Reshaping a nanobody against chicken MIB2

The target was the MIB/HERC2 domain of MIB2, an E3 ubiquitin-protein ligase from chicken, and the binder was a 117-residue nanobody. All structures and binding effects described here were computed, not measured.

Target sequence: LTRITLKGTFQGAKVVRGPDWEWGNQDGGEGKTGRVVDIRGWDVETGRSVASVTWSDGTTNVYRVGHKGKVDLKCTVEA

Starting nanobody: EVQLVESGGGLVQPGRSLTLSCAASGFTVKKDLVGWYRQAPGKQRELVAAILGQLKSPADSVKGRFTISRDNAKNSIYLQMNSLRPEDTALYYCAARDLSSINFSYWGQGTQVTVSS

Backbone model:
């Protein structure tokens, strides 16, 4: 059962940079896709608010999907 | 076995700088949330700064003066403390979260920082 997070991000989702992106070309450039490998909360009191994403070049970083009101990713839902 | 070992505390004069280190074993610091907490006598433990991946979040009370950083090769995190004030006097703890948990599961023994003229 897939859990939908803030802005539709979930483990395994295909994503592109989102509206609050400030990480340069870590994704390989606008429109390049990555895969969410994990969703986690920032602190003990919040739920899932950040996501680890692996981009096409194999690099992995952590991005905001609600943390402090910022959204770094947009899901490219194909269904 | 997870261990977190803090070092670098000491007695310093107001306005000076100090760098705290936290060496981790049995836990990979780059994979999940790690941070620094402090507790002054008679006060509640409070978050000083945390880092998760590329995301750094200092507490408002130390923003602009303290910087958290991580050295993945040494599996360590650091706290650079500049412009120290007497109110920064506290026992400083390194803390880490398990990848599968939302709670901090591991704590160090603490390193004392005393800022006094």
């Amino acid at each position: 059962l897939t859990r939908i997070t803030l802005k539709g991000t979930f483990q395994g989702a295909k994503v592109v940079r989102g509206p609050d992106w400030e990480w340069g070309n870590q994704d390989g450039g606008e429109g390049k896709t990555g895969r969410v490998v994990d969703i986690r909360g920032w602190d003990v009191e919040t739920g899932r608010s950040v996501a680890s994403v692996t981009w096409s070049d194999g690099t992995t970083n952590v991005y905001r999907v609600g943390h402090k009101g910022k959204v770094d990713l947009k899901c490219t839902v194909e269904a | 076995e997870v261990q977190l070992v803090e070092s670098g505390g000491g007695l310093v004069q107001p306005g000076r700088s100090l760098t705290l280190s936290c060496a981790a074993s049995g836990f990979t610091v780059k994979k999940d949330l790690v941070g620094w907490y402090r507790q002054a006598p008679g006060k509640q433990r409070e978050l000083v700064a945390a880092i998760l991946g590329q995301l750094k979040s200092p507490a408002d009370s130390v923003k602009g003066r303290f910087t958290i950083s991580r050295d993945n090769a040494k599996n360590s995190i650091y706290l650079q403390m500049n412009s120290l004030r007497p109110e920064d006097t506290a026992l400083y703890y390194c803390a880490a979260r398990d990848l599968s948990s939302i709670n901090f599961s591991y704590w160090g023994q603490g390193t004392q920082v005393t800022v006094s003229s």

Residues are numbered sequentially along each chain, without an antibody scheme. The target site spanned strands and loops, taking in Asp38 to Val44, Asn61 to Arg64, and Trp23, Gln26, Val50, Ser52, His67 and Lys68. The nanobody initially met it mostly through CDR2, the second of its three binding loops. Every replacement was made in the binder, on the best design so far.

The first variant put threonine in place of Gln54, which lay against target Trp23 and Asn61 and hydrogen-bonded to target Gln26 and the Val62 backbone. On this prediction, threonine would make binding weaker. No reliable pose emerged, but the shorter side chain may have been unable to reach glutamine's partners.

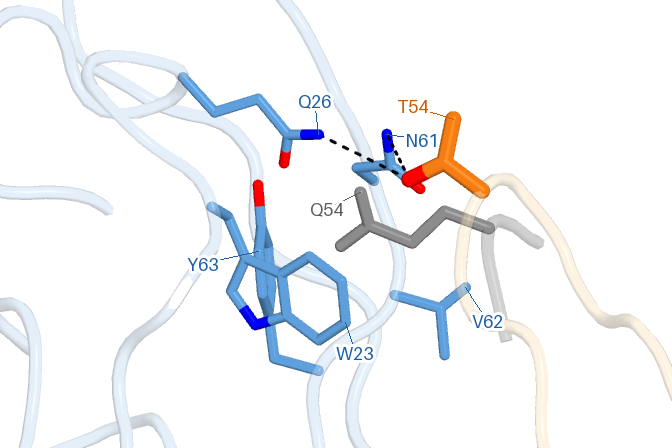
Threonine (orange) in place of Gln54 (gray), with target Trp23, Gln26, Asn61 and Val62 in blue. Only one of the repeated predictions is pictured each time, with dashes for its possible hydrogen bonds; the discussion ignores those that don't recur across predictions.

Next came tyrosine in place of Asp32, serine in place of Arg97 and tyrosine in place of Phe104. Asp32 had formed a salt bridge with target Arg40, Arg97 had hydrogen-bonded to the target's Gly41 backbone, and Phe104 had no steady partner. The computed binding outlook was likely negative. The pose was uncertain, though losing the charge pair was a plausible cause.

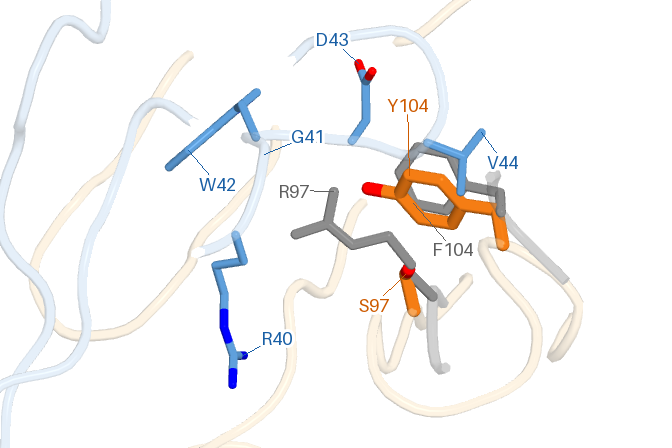
Serine in place of Arg97 and tyrosine in place of Phe104, with target Arg40 to Val44.

Another variant had glycine in place of Ala50, methionine in place of Leu55 and lysine in place of Ile102. Ala50 and Leu55 had rested on target Trp42, Leu55 also met target Trp23, Val62 and Arg64, and Ile102 grazed target Asp43. The set was predicted to reduce affinity. It could not be placed confidently, perhaps because the nonpolar fit around Trp42 was disturbed.

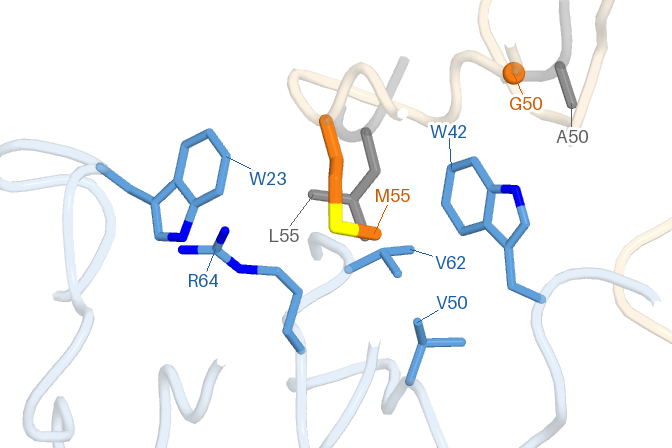
Methionine in place of Leu55 and glycine in place of Ala50, with target Trp23, Trp42 and Val62.

Proline in place of the hydrogen-bonding Gln54 came with tyrosine in place of both Pro58 and Phe104, neither in steady contact. The modelled effect was a probable impairment. There was no dependable pose, but proline's inability to make glutamine's hydrogen bonds may have contributed.

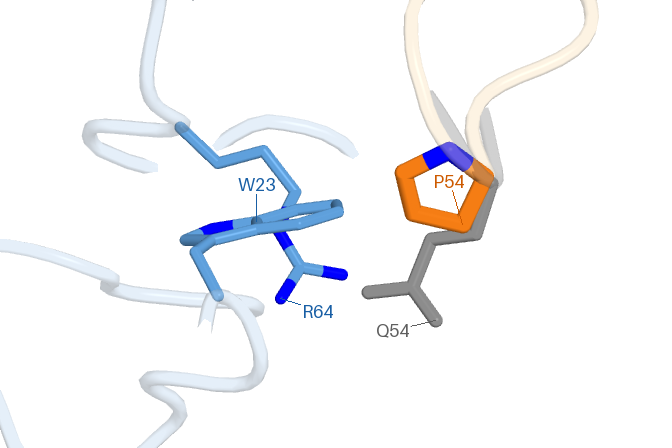
Proline in place of Gln54, with the old binder overlaid on the new pose, and target Trp23 and Arg64.

Phenylalanine was then tried in place of Leu52, which sat against target Arg40, Trp42 and Val62. One would expect this variant to bind slightly more tightly. The ring kept those partners and added target Val50, while the binder's Ser101 backbone gained a hydrogen bond to Arg40. The larger side chain probably filled this mostly nonpolar patch better, and it was carried forward.

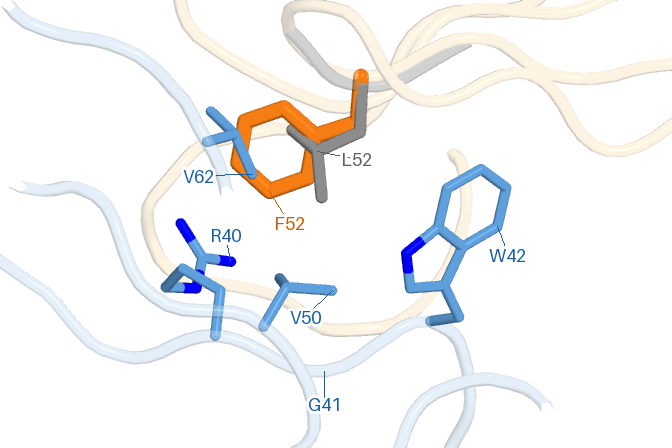
Phenylalanine in place of Leu52, with target Arg40, Trp42, Val50 and Val62.

Isoleucine in place of both Gln54 and Ser57 was combined with aspartate in place of Leu99. The old residues had hydrogen-bonded to the target's Val62 backbone, His67 and Arg40 respectively, Leu99 using its own backbone. With these replacements, the binder was expected to bind far less tightly. No pose was convincing, and removing two polar CDR2 side chains was one possible reason.

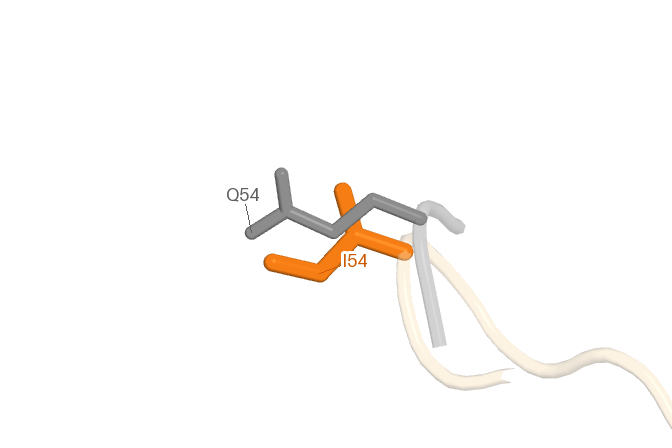
Isoleucine in place of Gln54, with the old binder overlaid on the new pose.

In CDR3, glycine went in place of Ile102, which by then leaned on target Val44. On this prediction, binding would be about the same. Glycine only brushed Val44, and two backbone hydrogen bonds to target Arg40 disappeared, possibly offset by binder Arg97 no longer crowding that like charge. The replacement was not kept.

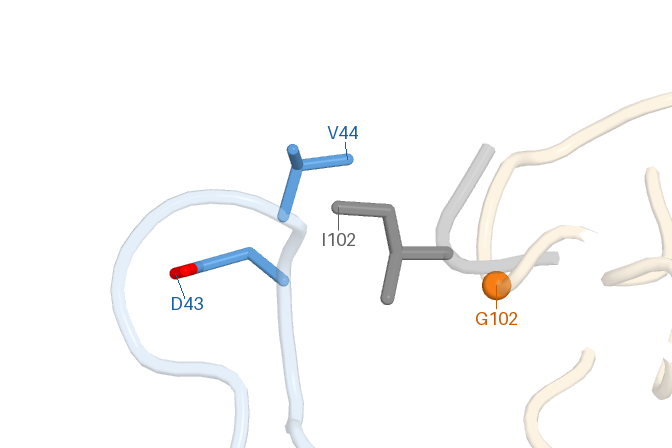
Glycine in place of Ile102, with target Asp43 and Val44.

The same loop then took aspartate in place of Arg97, isoleucine in place of Asp98 and phenylalanine in place of Leu99. All three had lain near target Arg40, with Leu99 hydrogen-bonded to it and Arg97 to the target's Gly41 backbone. The predicted binding outlook was strongly negative. Without a trustworthy pose, the cause remained open.

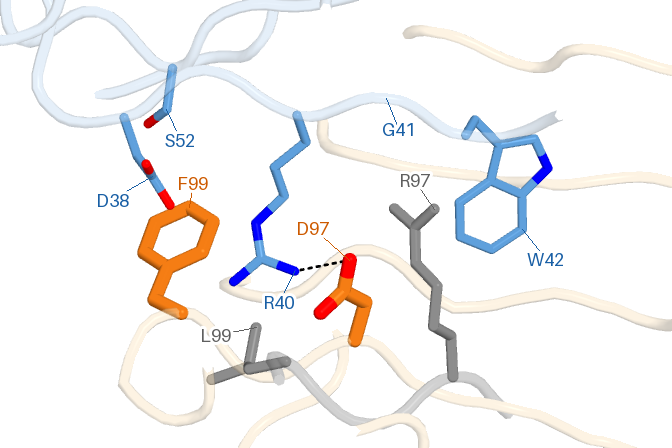
Aspartate in place of Arg97 and phenylalanine in place of Leu99, with target Asp38, Arg40, Gly41 and Trp42.

Asparagine in place of Asp32, isoleucine in place of Phe52 and phenylalanine in place of Leu99 altered three partners of target Arg40, which had supplied a salt bridge, packing and a backbone hydrogen bond. Together they were predicted to reduce affinity. The pose was unresolved, but losing the charge or the ring could have mattered.

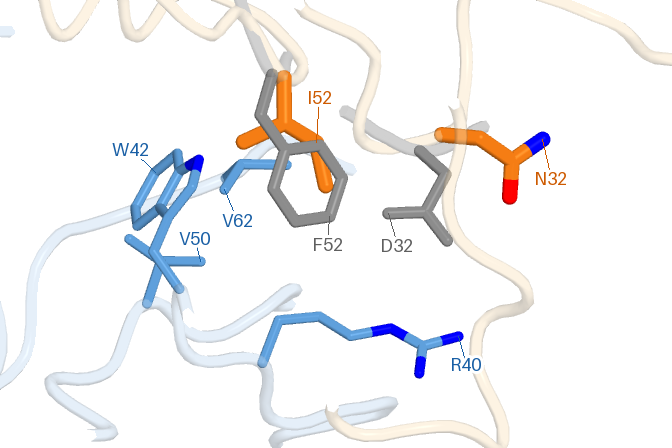
Isoleucine in place of Phe52 and asparagine in place of Asp32, with target Arg40, Trp42, Val50 and Val62.

The next variant had leucine in place of Asp98, serine in place of Leu99 and aspartate in place of Ser101. Asp98 had skimmed target Arg40, and the other two had hydrogen-bonded to it through their backbones. The computed effect was a probable improvement. Leu98 and Ser99 touched the target only lightly, and Asp101 had no steady contact. Binder Arg97, however, gained a backbone hydrogen bond to Arg40 and no longer held its charge close by, suggesting a better arrangement of the loop. All three replacements were carried forward.

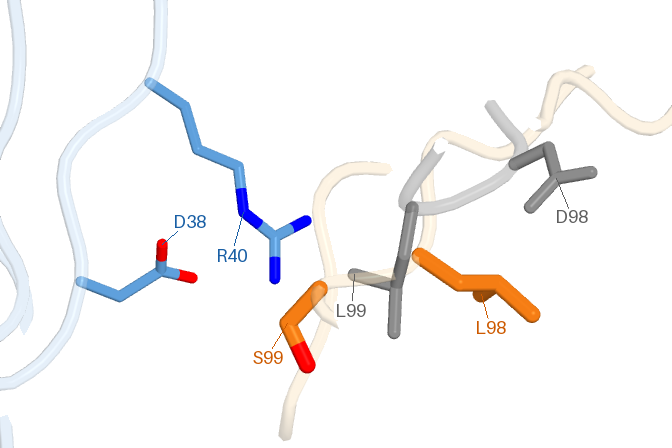
Serine in place of Leu99 and leucine in place of Asp98, with target Asp38 and Arg40.

Aspartate in place of Ser57, which rested on target Trp42, came with glycine in place of both Ser100 and Ile102, then without steady contacts. One would expect this variant to bind more weakly, though with some doubt. Asp57 gained a hydrogen bond to target His67 and a salt bridge with target Lys68. Losses elsewhere may have outweighed these: binder Ala50 left Trp42, Leu55 left target Tyr63, and Arg97 traded its bond to target Arg40 for charge repulsion.

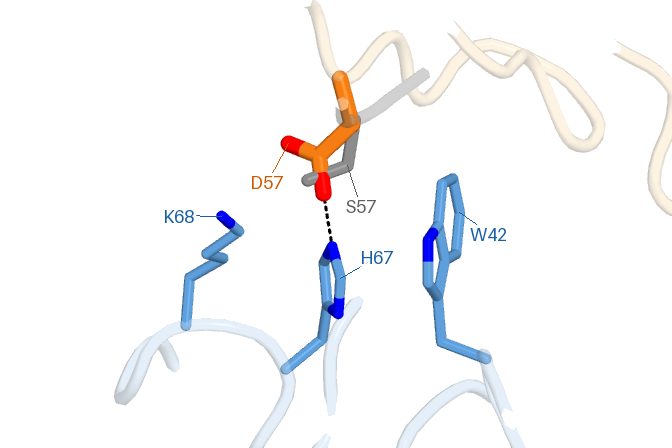
Aspartate in place of Ser57, with target Trp42, His67 and Lys68.

Aspartate in place of Ser57 was also tried with methionine in place of Val34, which had no steady partner, and phenylalanine in place of Ser99, which grazed target Asp38 and Arg40. With this set, the binder was expected to bind less tightly. Asp57 again reached target His67 and Lys68, the Phe99 backbone bonded to Arg40, and Met34 stayed out of contact. Binder Leu55 lost target Tyr63, but the contacts gave no clear explanation.

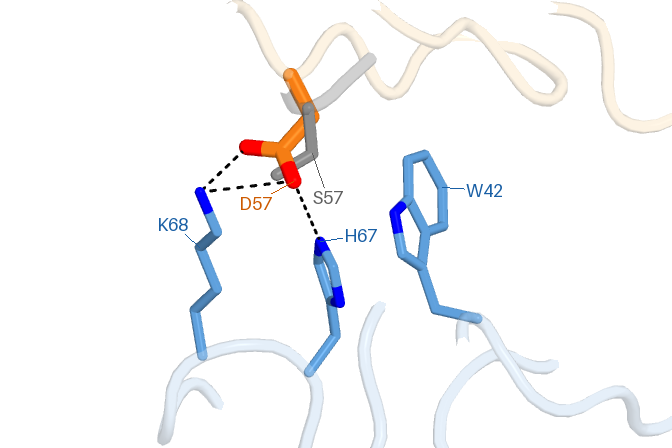
Aspartate in place of Ser57, alongside target Trp42, His67 and Lys68.

A further variant joined aspartate in place of Ser57, beside target Trp42, with glycine in place of Ile102 and arginine in place of Asn103, both lacking steady contacts. On this prediction, the combination would make binding stronger. Asp57 kept Trp42, hydrogen-bonded to target His67 and paired with target Lys68, while the other two found no steady partner. The charge pair plausibly helped when nothing was lost elsewhere, although no variant isolated it. All three were carried forward.

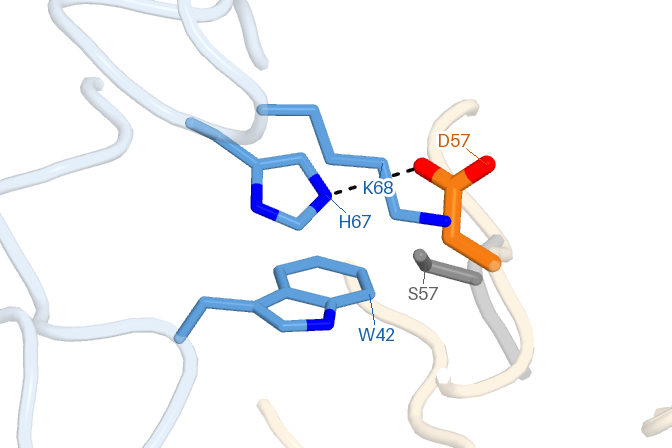
Aspartate in place of Ser57, shown with target Trp42, His67 and Lys68.

Serine in place of Lys30, aspartate in place of Arg97 and glycine in place of Ser100 followed. Lys30 had no steady contact, Arg97 ran along target Arg40 to Asp43, and Ser100 brushed target Ile39 and Arg40. The computed binding outlook was likely neutral. Asp97 kept only its backbone bond to Arg40, but new backbone bonds from binder Gly100 to target Gly41 and binder Lys31 to Arg40 may have compensated. The set was not adopted.

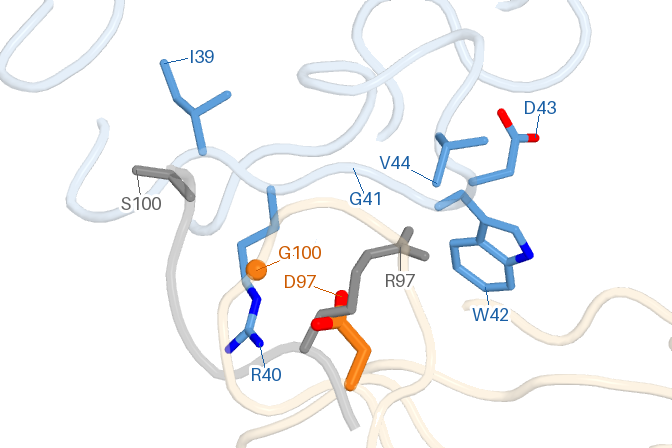
Aspartate in place of Arg97 and glycine in place of Ser100, with target Ile39 to Val44.

Glycine was also tried alone in place of Ser100, at the edge of target Ile39 and Arg40. Compared with the best design so far, it was predicted to preserve affinity. Gly100 made no steady contact and packing shifted elsewhere, suggesting that serine's light touch contributed little. Serine stayed.

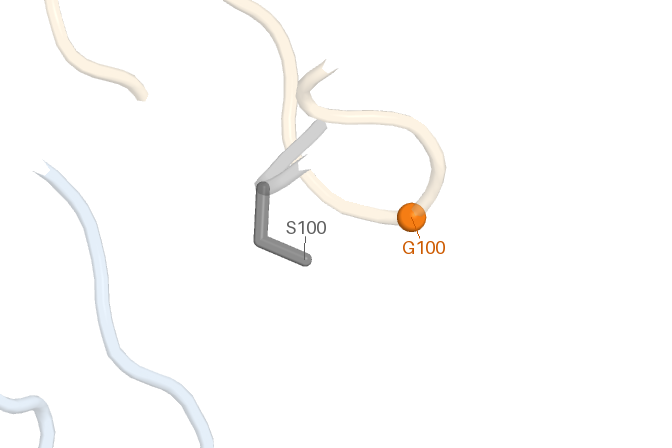
Glycine in place of Ser100, with the old binder overlaid on the new pose.

Asparagine in place of Asp32, the salt-bridge partner of target Arg40, came with isoleucine in place of Leu98 and glycine in place of Ser100, both marginal contacts of that arginine. One would expect this variant to bind more weakly. Asn32 and the Ile98 backbone each hydrogen-bonded to Arg40. Since Gly100 alone had appeared neutral, the missing charge was the likeliest cause, though Ile98 could not be excluded.

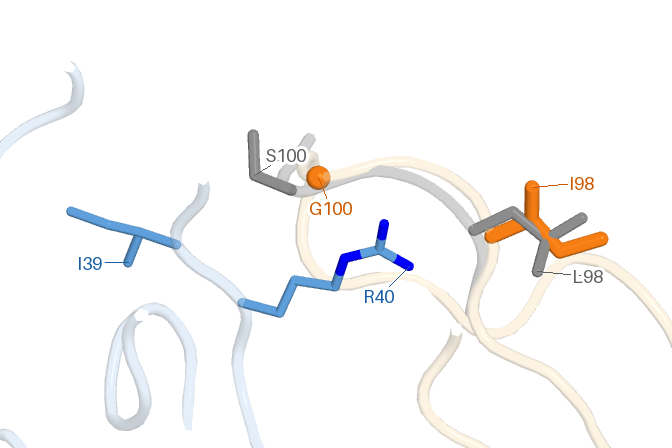
Glycine in place of Ser100 and isoleucine in place of Leu98, with target Ile39 and Arg40.

Another variant put asparagine in place of Arg97, tyrosine in place of Leu98 and phenylalanine in place of Ser99. Arg97 had engaged target Arg40 to Asp43, while the others only skimmed Arg40. The modelled effect was a probable wash. Asn97 retained hydrogen bonds to target Arg40 and Gly41, and the Tyr98 backbone added one to Arg40, perhaps balancing the lost contacts. None was kept.

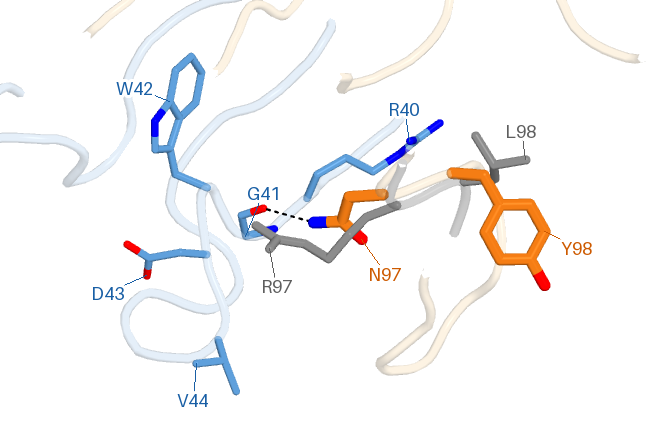
Asparagine in place of Arg97 and tyrosine in place of Leu98, with target Arg40 to Val44.

Tyrosine went in place of Ser99, which lightly touched target Arg40. With tyrosine, the binder was expected to bind less tightly. The ring still only grazed Arg40, while binder Gln54 lost target Asn61, binder Asp57 lost target Trp42, and other packing appeared. Similar shifts had accompanied the neutral Gly100 variant, so the contacts did not explain the decline.

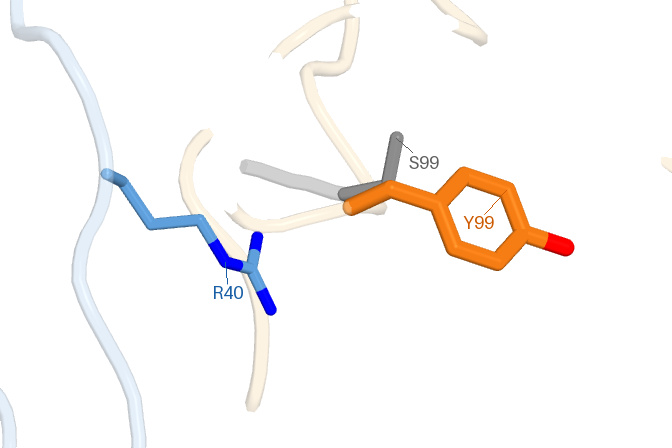
Tyrosine in place of Ser99, with target Arg40.

The best design overall carried Phe52, Asp57, Leu98, Ser99, Asp101, Gly102 and Arg103. It was predicted to bind far better than the starting nanobody, with moderate confidence in its interface.

Final nanobody: EVQLVESGGGLVQPGRSLTLSCAASGFTVKKDLVGWYRQAPGKQRELVAAIFGQLKDPADSVKGRFTISRDNAKNSIYLQMNSLRPEDTALYYCAARLSSDGRFSYWGQGTQVTVSS

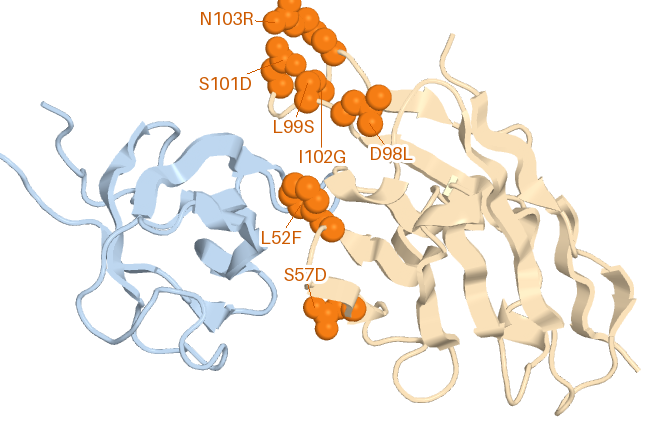
The final complex, with the target pale blue, the binder pale orange and side chains that differ from the start as orange spheres.

The predictions favored a binder that covered target Trp42 and the nearby valines with nonpolar side chains: Leu33, Ala50, Leu55 and an aromatic ring at position 52. Around that patch, they favored glutamine at 54 for hydrogen bonds to target Gln26 and the Val62 backbone, and acidic residues opposite the target's positive charges, with binder Asp32 facing Arg40 and binder Asp57 and Asp60 facing Lys68. Asp57 came out ahead in only one of its three combinations, so its setting mattered.

In CDR3, the predictions seemed to favor hydrogen bonds along target Arg40 and Gly41 over any particular side chain at binder position 97, ideally without a positive charge crowding Arg40. They argued against threonine at 54 and tyrosine at 99, each tested alone. Less directly, they also argued against other replacements of Gln54, removing the charge of Asp32, or disturbing Ala50 and Leu55 together.